Scientist: This site on bacterial L-rhamnose mutarotase mixes greasy side chains, charged groups and loop backbone. How does a minibinder cover such a surface without stranding polar atoms away from water?

The target is MERVCFTLHVKLDRLDEYVEDHKNVWSEVLEALTRSGWHNYSLFLNRKDGCLITYCEVDDFQKAMDAIAQEEASLRWQAKMVDYFVPVAGKKPADAFERFVEVFHLQ

The starting binder, our first template, is MTALERAEKLFRKVQRLVKNGAPKVDIRFYILRFLWVVGHNSGDPDVSAKARALMQYGMPIPEAVRRIRDLLRRFRAEQ

Colleague: Each step tests changes to the binder against the template, the best design so far. Every structure and effect on binding is a computational prediction, not a measurement.

Scientist: Does Tyr57Glu retain, exceed or fall short of the template's binding?

Colleague: It is predicted to fall far short. The binder's loop tyrosine rests against target Phe85, Pro87 and Ala96, while glutamate yields no reliable placement. A charge probably suits this nonpolar patch poorly.

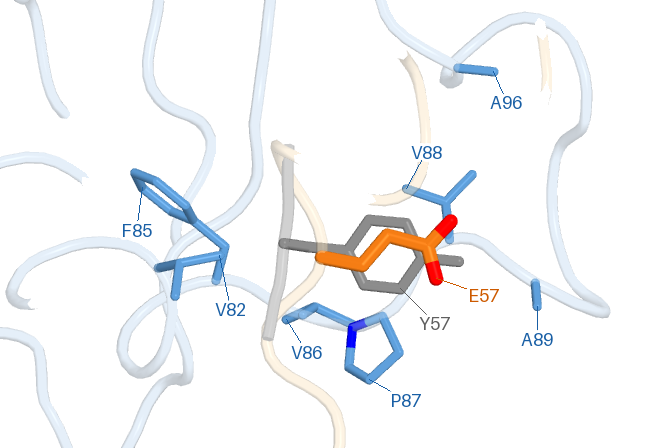
Tyr57Glu near target Phe85, Pro87 and Ala96, with the old side chain gray, the new orange and target residues blue. Here and below, any dashes link polar atoms that lie close in one sampled model; only those that persist from model to model count as bonds in the text.

Scientist: Is the effect of Leu32Ala on affinity positive, negative or null?

Colleague: Strongly negative, by prediction. This helix 2 leucine covers target Gln78 and Ala79. With alanine the docking becomes uncertain, perhaps because a methyl leaves a gap.

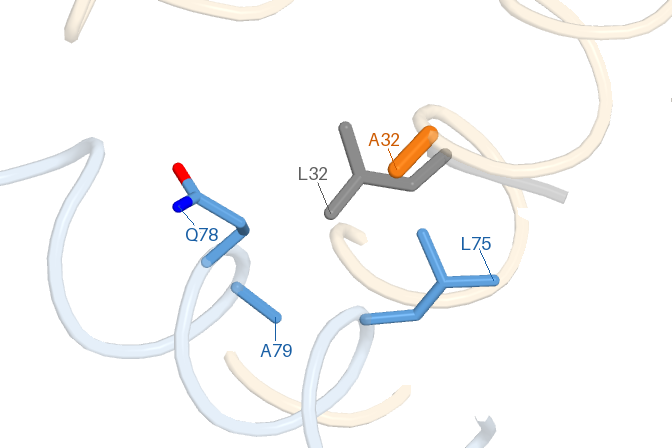
Leu32Ala beside target Leu75, Gln78 and Ala79.

Scientist: After Gln56Met, does binding go down?

Colleague: No, predicted binding stays about level. On helix 3, glutamine touches target Phe97, and methionine also reaches Phe6 and Leu8. Binder Tyr57 loses target Phe85, possibly offsetting that gain. The template stays.

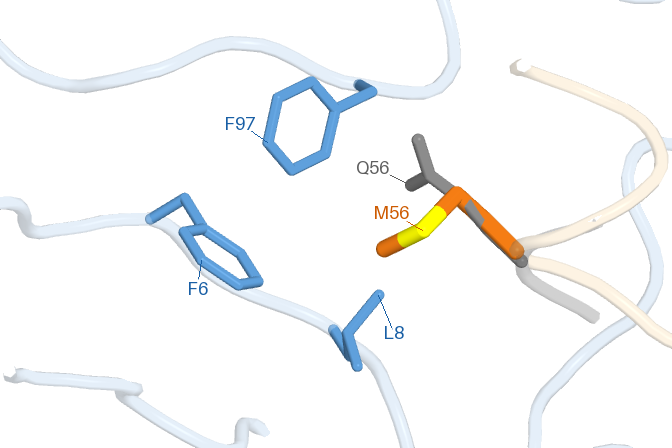
Gln56Met with target Phe6, Leu8 and Phe97.

Scientist: Does Ala53Glu with Gln56Met favour binding or disfavour it?

Colleague: Neither, the model suggests, so neither is kept. The helix 3 alanine touches target Pro93 and Ala94, whereas glutamate holds only Pro93. Methionine again adds target Leu8 to Phe97.

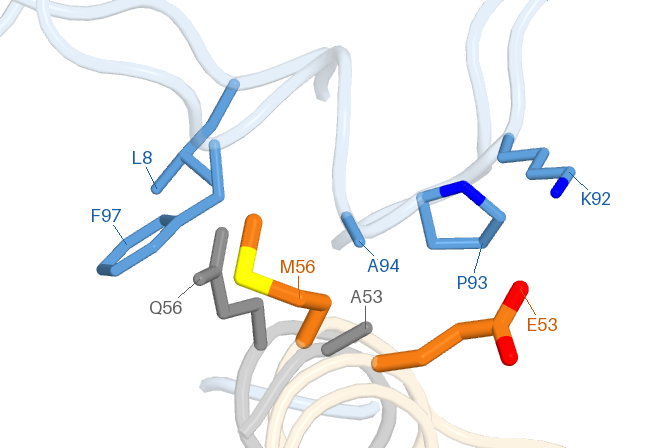
Ala53Glu and Gln56Met near target Leu8, Pro93, Ala94 and Phe97.

Scientist: How does Val25Lys compare with the template?

Colleague: Its predicted binding falls far short. Valine on helix 2 sits against target Ala79 and Lys80. Lysine finds no lasting contact and the binder docks differently, possibly repelled by target Lys80.

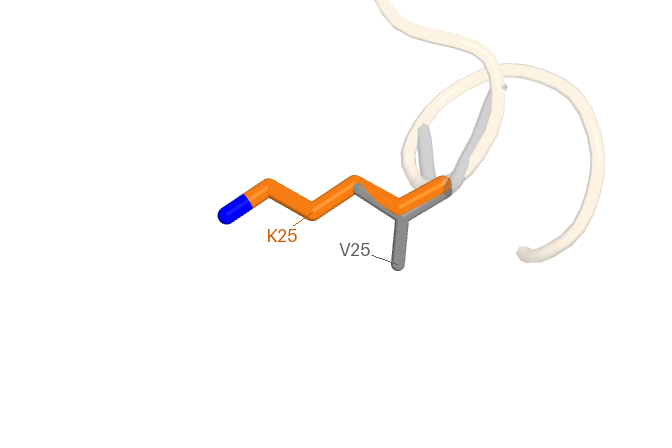
Val25Lys, with the old binder laid onto the new pose.

Scientist: What effect do Phe29Lys and Gln56Glu have together?

Colleague: A strongly negative one on predicted affinity. The helix 2 phenylalanine lies across target Glu72, Leu75 and Arg76, and the glutamine meets target Phe97. The variant has no convincing placement, and either new charge could be responsible.

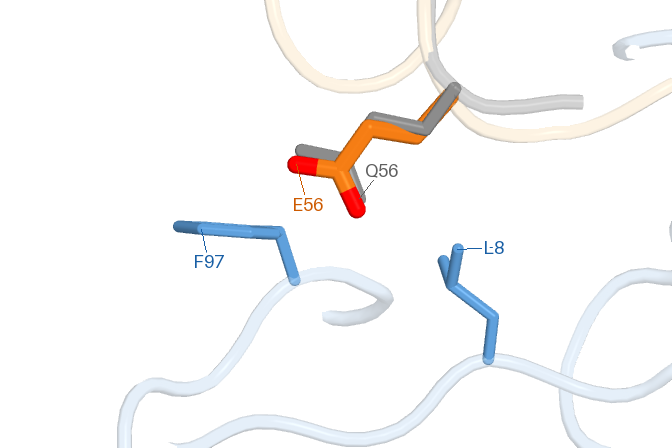
Gln56Glu laid onto the earlier pose, near target Leu8 and Phe97.

Scientist: Does binding drop with Gln56Phe?

Colleague: No, it is predicted to rise, making this the template. Phenylalanine keeps target Phe97 and adds Leu8 and Met65. Target Phe85 loses binder Tyr57 but gains a backbone hydrogen bond with binder Gly58. Since methionine brings no benefit, a rigid ring may fit this hydrophobic patch better than a flexible chain.

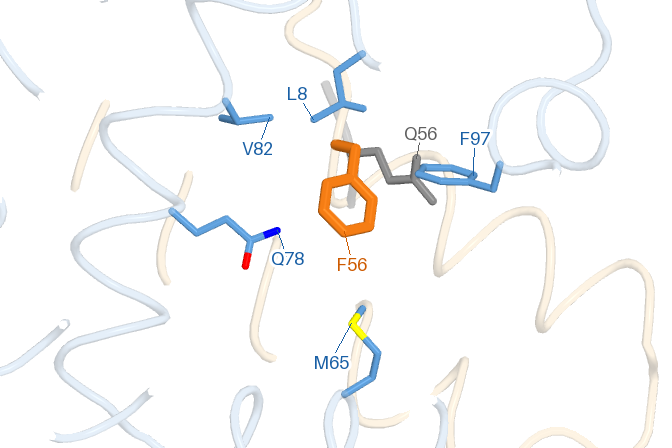
Gln56Phe among target Leu8, Met65 and Phe97.

Scientist: Do Lys24Phe and Leu32Glu together favour binding or disfavour it?

Colleague: They greatly disfavour it in the model. On helix 2, the lysine only grazes target Asp83, while the leucine covers target Gln78 and Ala79. No dependable complex emerges afterwards. I suspect a buried carboxylate, though the changes aren't separated.

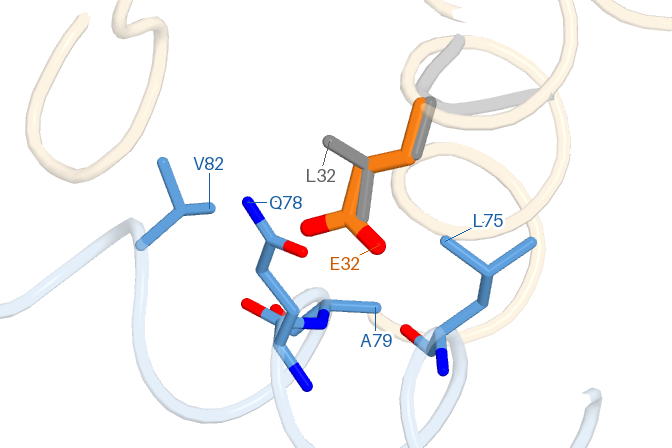
Leu32Glu laid onto the earlier pose, near target Gln78 and Ala79.

Scientist: Does His40Gln match, exceed or trail the template?

Colleague: It roughly matches its predicted binding and isn't kept. Histidine on helix 2 brushes target Asp66, and glutamine hydrogen-bonds to it. That bond may merely replace one with water.

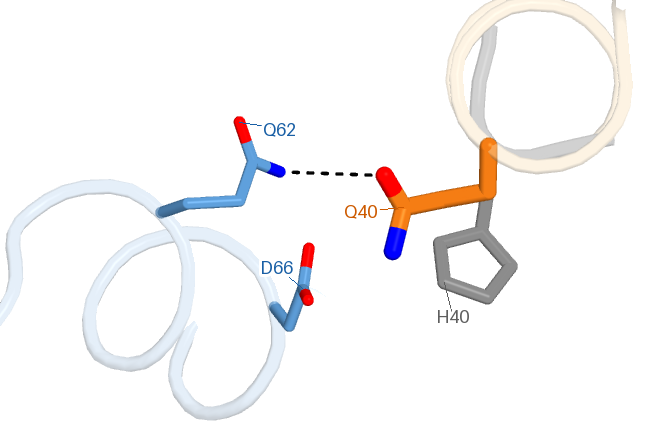
His40Gln near target Gln62 and Asp66.

Scientist: Is Tyr57Phe positive, negative or null?

Colleague: Negative for predicted affinity. Tyrosine now touches target Val86, Pro87 and Ala96 and hydrogen-bonds to the Ala96 backbone. Phenylalanine touches target Pro87, Val88 and Ala96 but cannot make that bond, suggesting the hydroxyl matters alongside the ring.

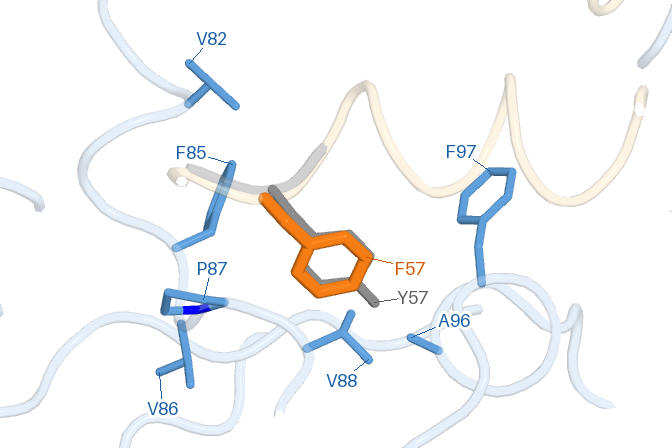
Tyr57Phe beside target Val86, Pro87, Val88 and Ala96.

Scientist: With Leu32Tyr and Arg33His, does binding go down?

Colleague: Yes, sharply, by prediction. The leucine meets target Gln78 and Ala79, and the neighbouring arginine skims target Leu75. The variant cannot be placed reliably. Tyrosine may be too bulky, but histidine could contribute.

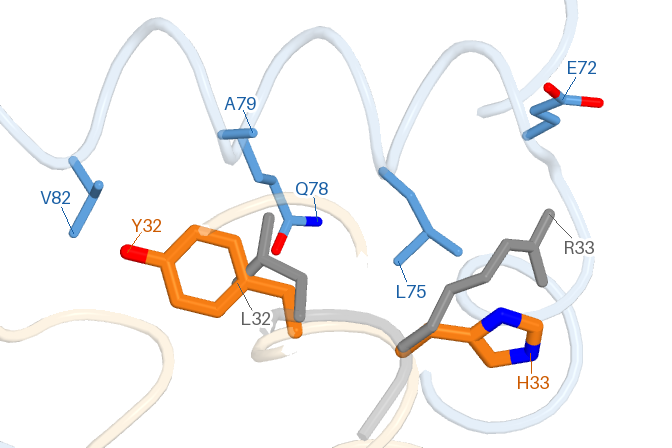
Leu32Tyr and Arg33His near target Leu75, Gln78 and Ala79.

Scientist: Does Arg52Glu help binding or hinder it?

Colleague: Neither, as computed, so the template stands. Both helix 3 side chains hardly reach target Phe97. Elsewhere, gains including a salt bridge from binder Asp26 to target Arg76 may balance the lost bond between binder Gly58 and target Phe85.

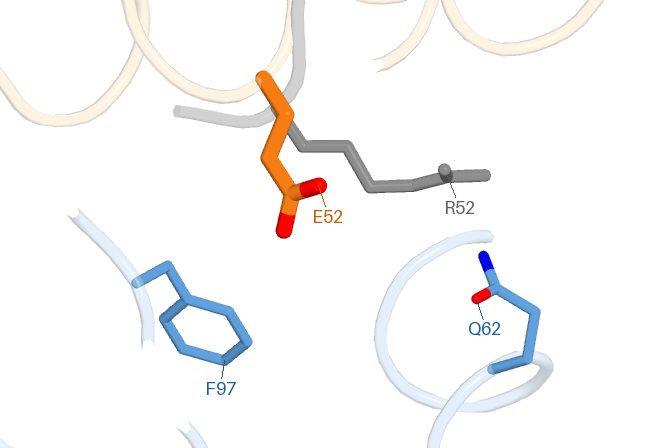
Arg52Glu with target Gln62 and Phe97.

Scientist: Does Met59Asn retain, exceed or fall short of the template's binding?

Colleague: It is predicted to exceed it and becomes the template. The loop methionine has no steady partner, whereas asparagine nestles against target Pro87 and Val88, hydrogen-bonding to the Val88 backbone. That plausibly secures the loop. Binder Gly58 also trades its bond to target Val82 for one to Val86, and binder Lys24 pairs with target Asp83.

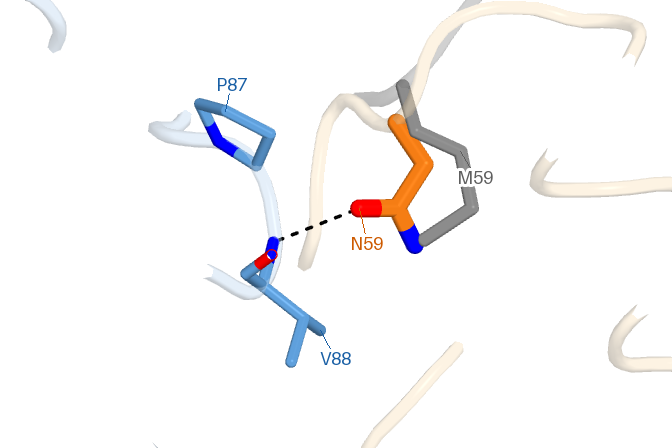
Met59Asn beside target Pro87 and Val88.

Scientist: What is the effect of Gly58Tyr on affinity?

Colleague: Strongly negative, the model says. The loop glycine bonds backbone to backbone with target Phe85 and Val86. Tyrosine instead presses against target Leu8, Val82 and Phe85, apparently a poor exchange for those hydrogen bonds.

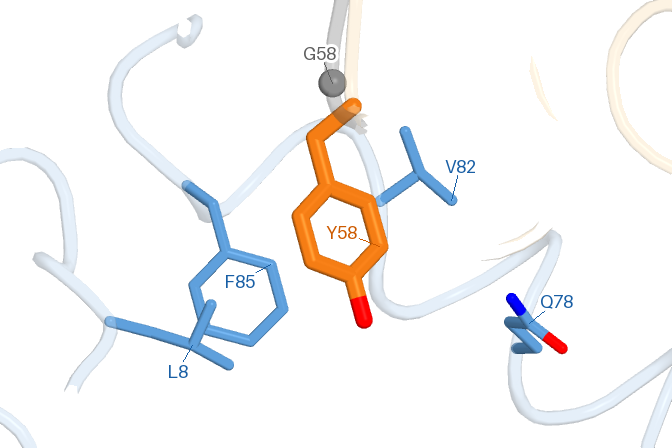
Gly58Tyr near target Leu8, Val82 and Phe85, with the old binder laid onto the new pose.

Scientist: Does binding fall after Gly58Val?

Colleague: Yes, a steep fall is predicted. Valine touches target Val82 and loses the same backbone bonds. The pairing probably needs glycine's small size or its unusual backbone angles.

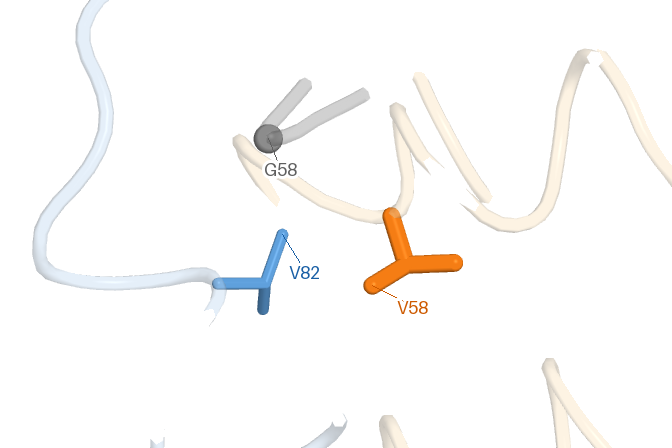
Gly58Val near target Val82, with the old binder laid onto the new pose.

Scientist: Do Trp36Val and Lys50Glu favour binding or disfavour it?

Colleague: They are predicted to favour it, and both enter the template. On helix 2, valine keeps tryptophan's contact with target Ala69 and adds Leu75. On helix 3, glutamate settles against target Pro93, which lysine only brushes. Binder Arg52 gains a salt bridge to target Asp66, and binder Arg67 bonds to the backbone of target Lys91. The fit may be closer, but neither change can be credited alone.

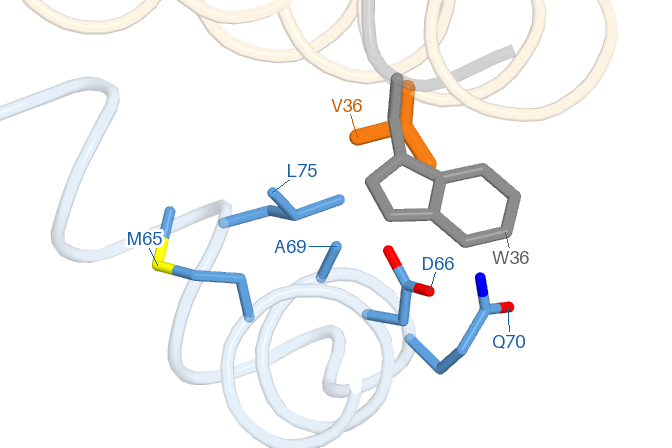
Trp36Val near target Ala69 and Leu75.

Scientist: Where does Phe29Arg stand against the template?

Colleague: Its predicted binding falls short. The ring spans target Glu72, Leu75 and Arg76, while arginine scarcely reaches target Arg76 and Ala79. A new salt bridge from binder Arg33 to target Glu72 seemingly cannot repay the lost packing.

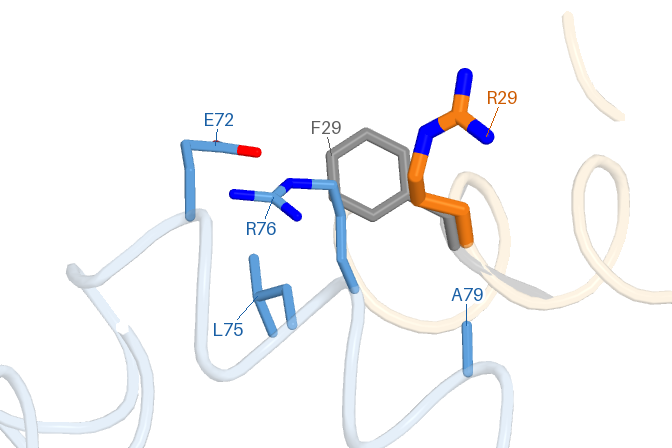
Phe29Arg with target Glu72, Leu75, Arg76 and Ala79.

Scientist: Is Phe56Tyr positive, negative or null?

Colleague: About null for predicted affinity, so phenylalanine stays. Tyrosine keeps target Leu8, Gln78 and Phe97 but loses Met65. Either ring appears to serve.

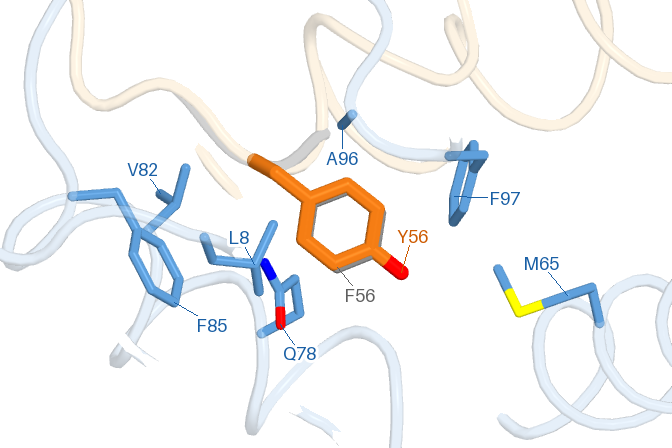
Phe56Tyr among target Leu8, Met65, Gln78 and Phe97.

Scientist: Which design comes out best overall?

Colleague: The one carrying Gln56Phe, Met59Asn, Trp36Val and Lys50Glu. Its interface is confidently modelled, and it is predicted to bind far better than the start.

Its sequence is MTALERAEKLFRKVQRLVKNGAPKVDIRFYILRFLVVVGHNSGDPDVSAEARALMFYGNPIPEAVRRIRDLLRRFRAEQ

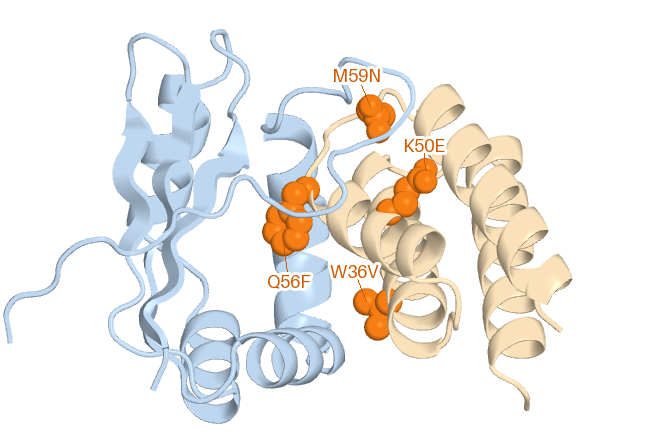
The final complex, with the target pale blue, the binder pale orange and side chains that differ from the start as orange spheres.

Scientist: So what does this target want from a binder?

Colleague: The predictions favour nonpolar packing beside a hydrogen-bonded loop. On helix 2, binder Val25, Phe29 and Leu32 cover the target helix around Leu75 and Ala79. Binder position 56 does best with an aromatic ring against target Leu8 and Phe97. In the binder's loop, Tyr57 supplies a ring and hydroxyl, Gly58 allows backbone pairing, and Asn59 bonds to the target's backbone. Binder Val36 and Glu50 are supported only as a pair.

The predictions argue against charges at binder positions 25, 29 and 57, shrinking Leu32, or adding bulk at Gly58. An extra polar contact at the edge, as from binder position 40, is not in itself expected to strengthen binding.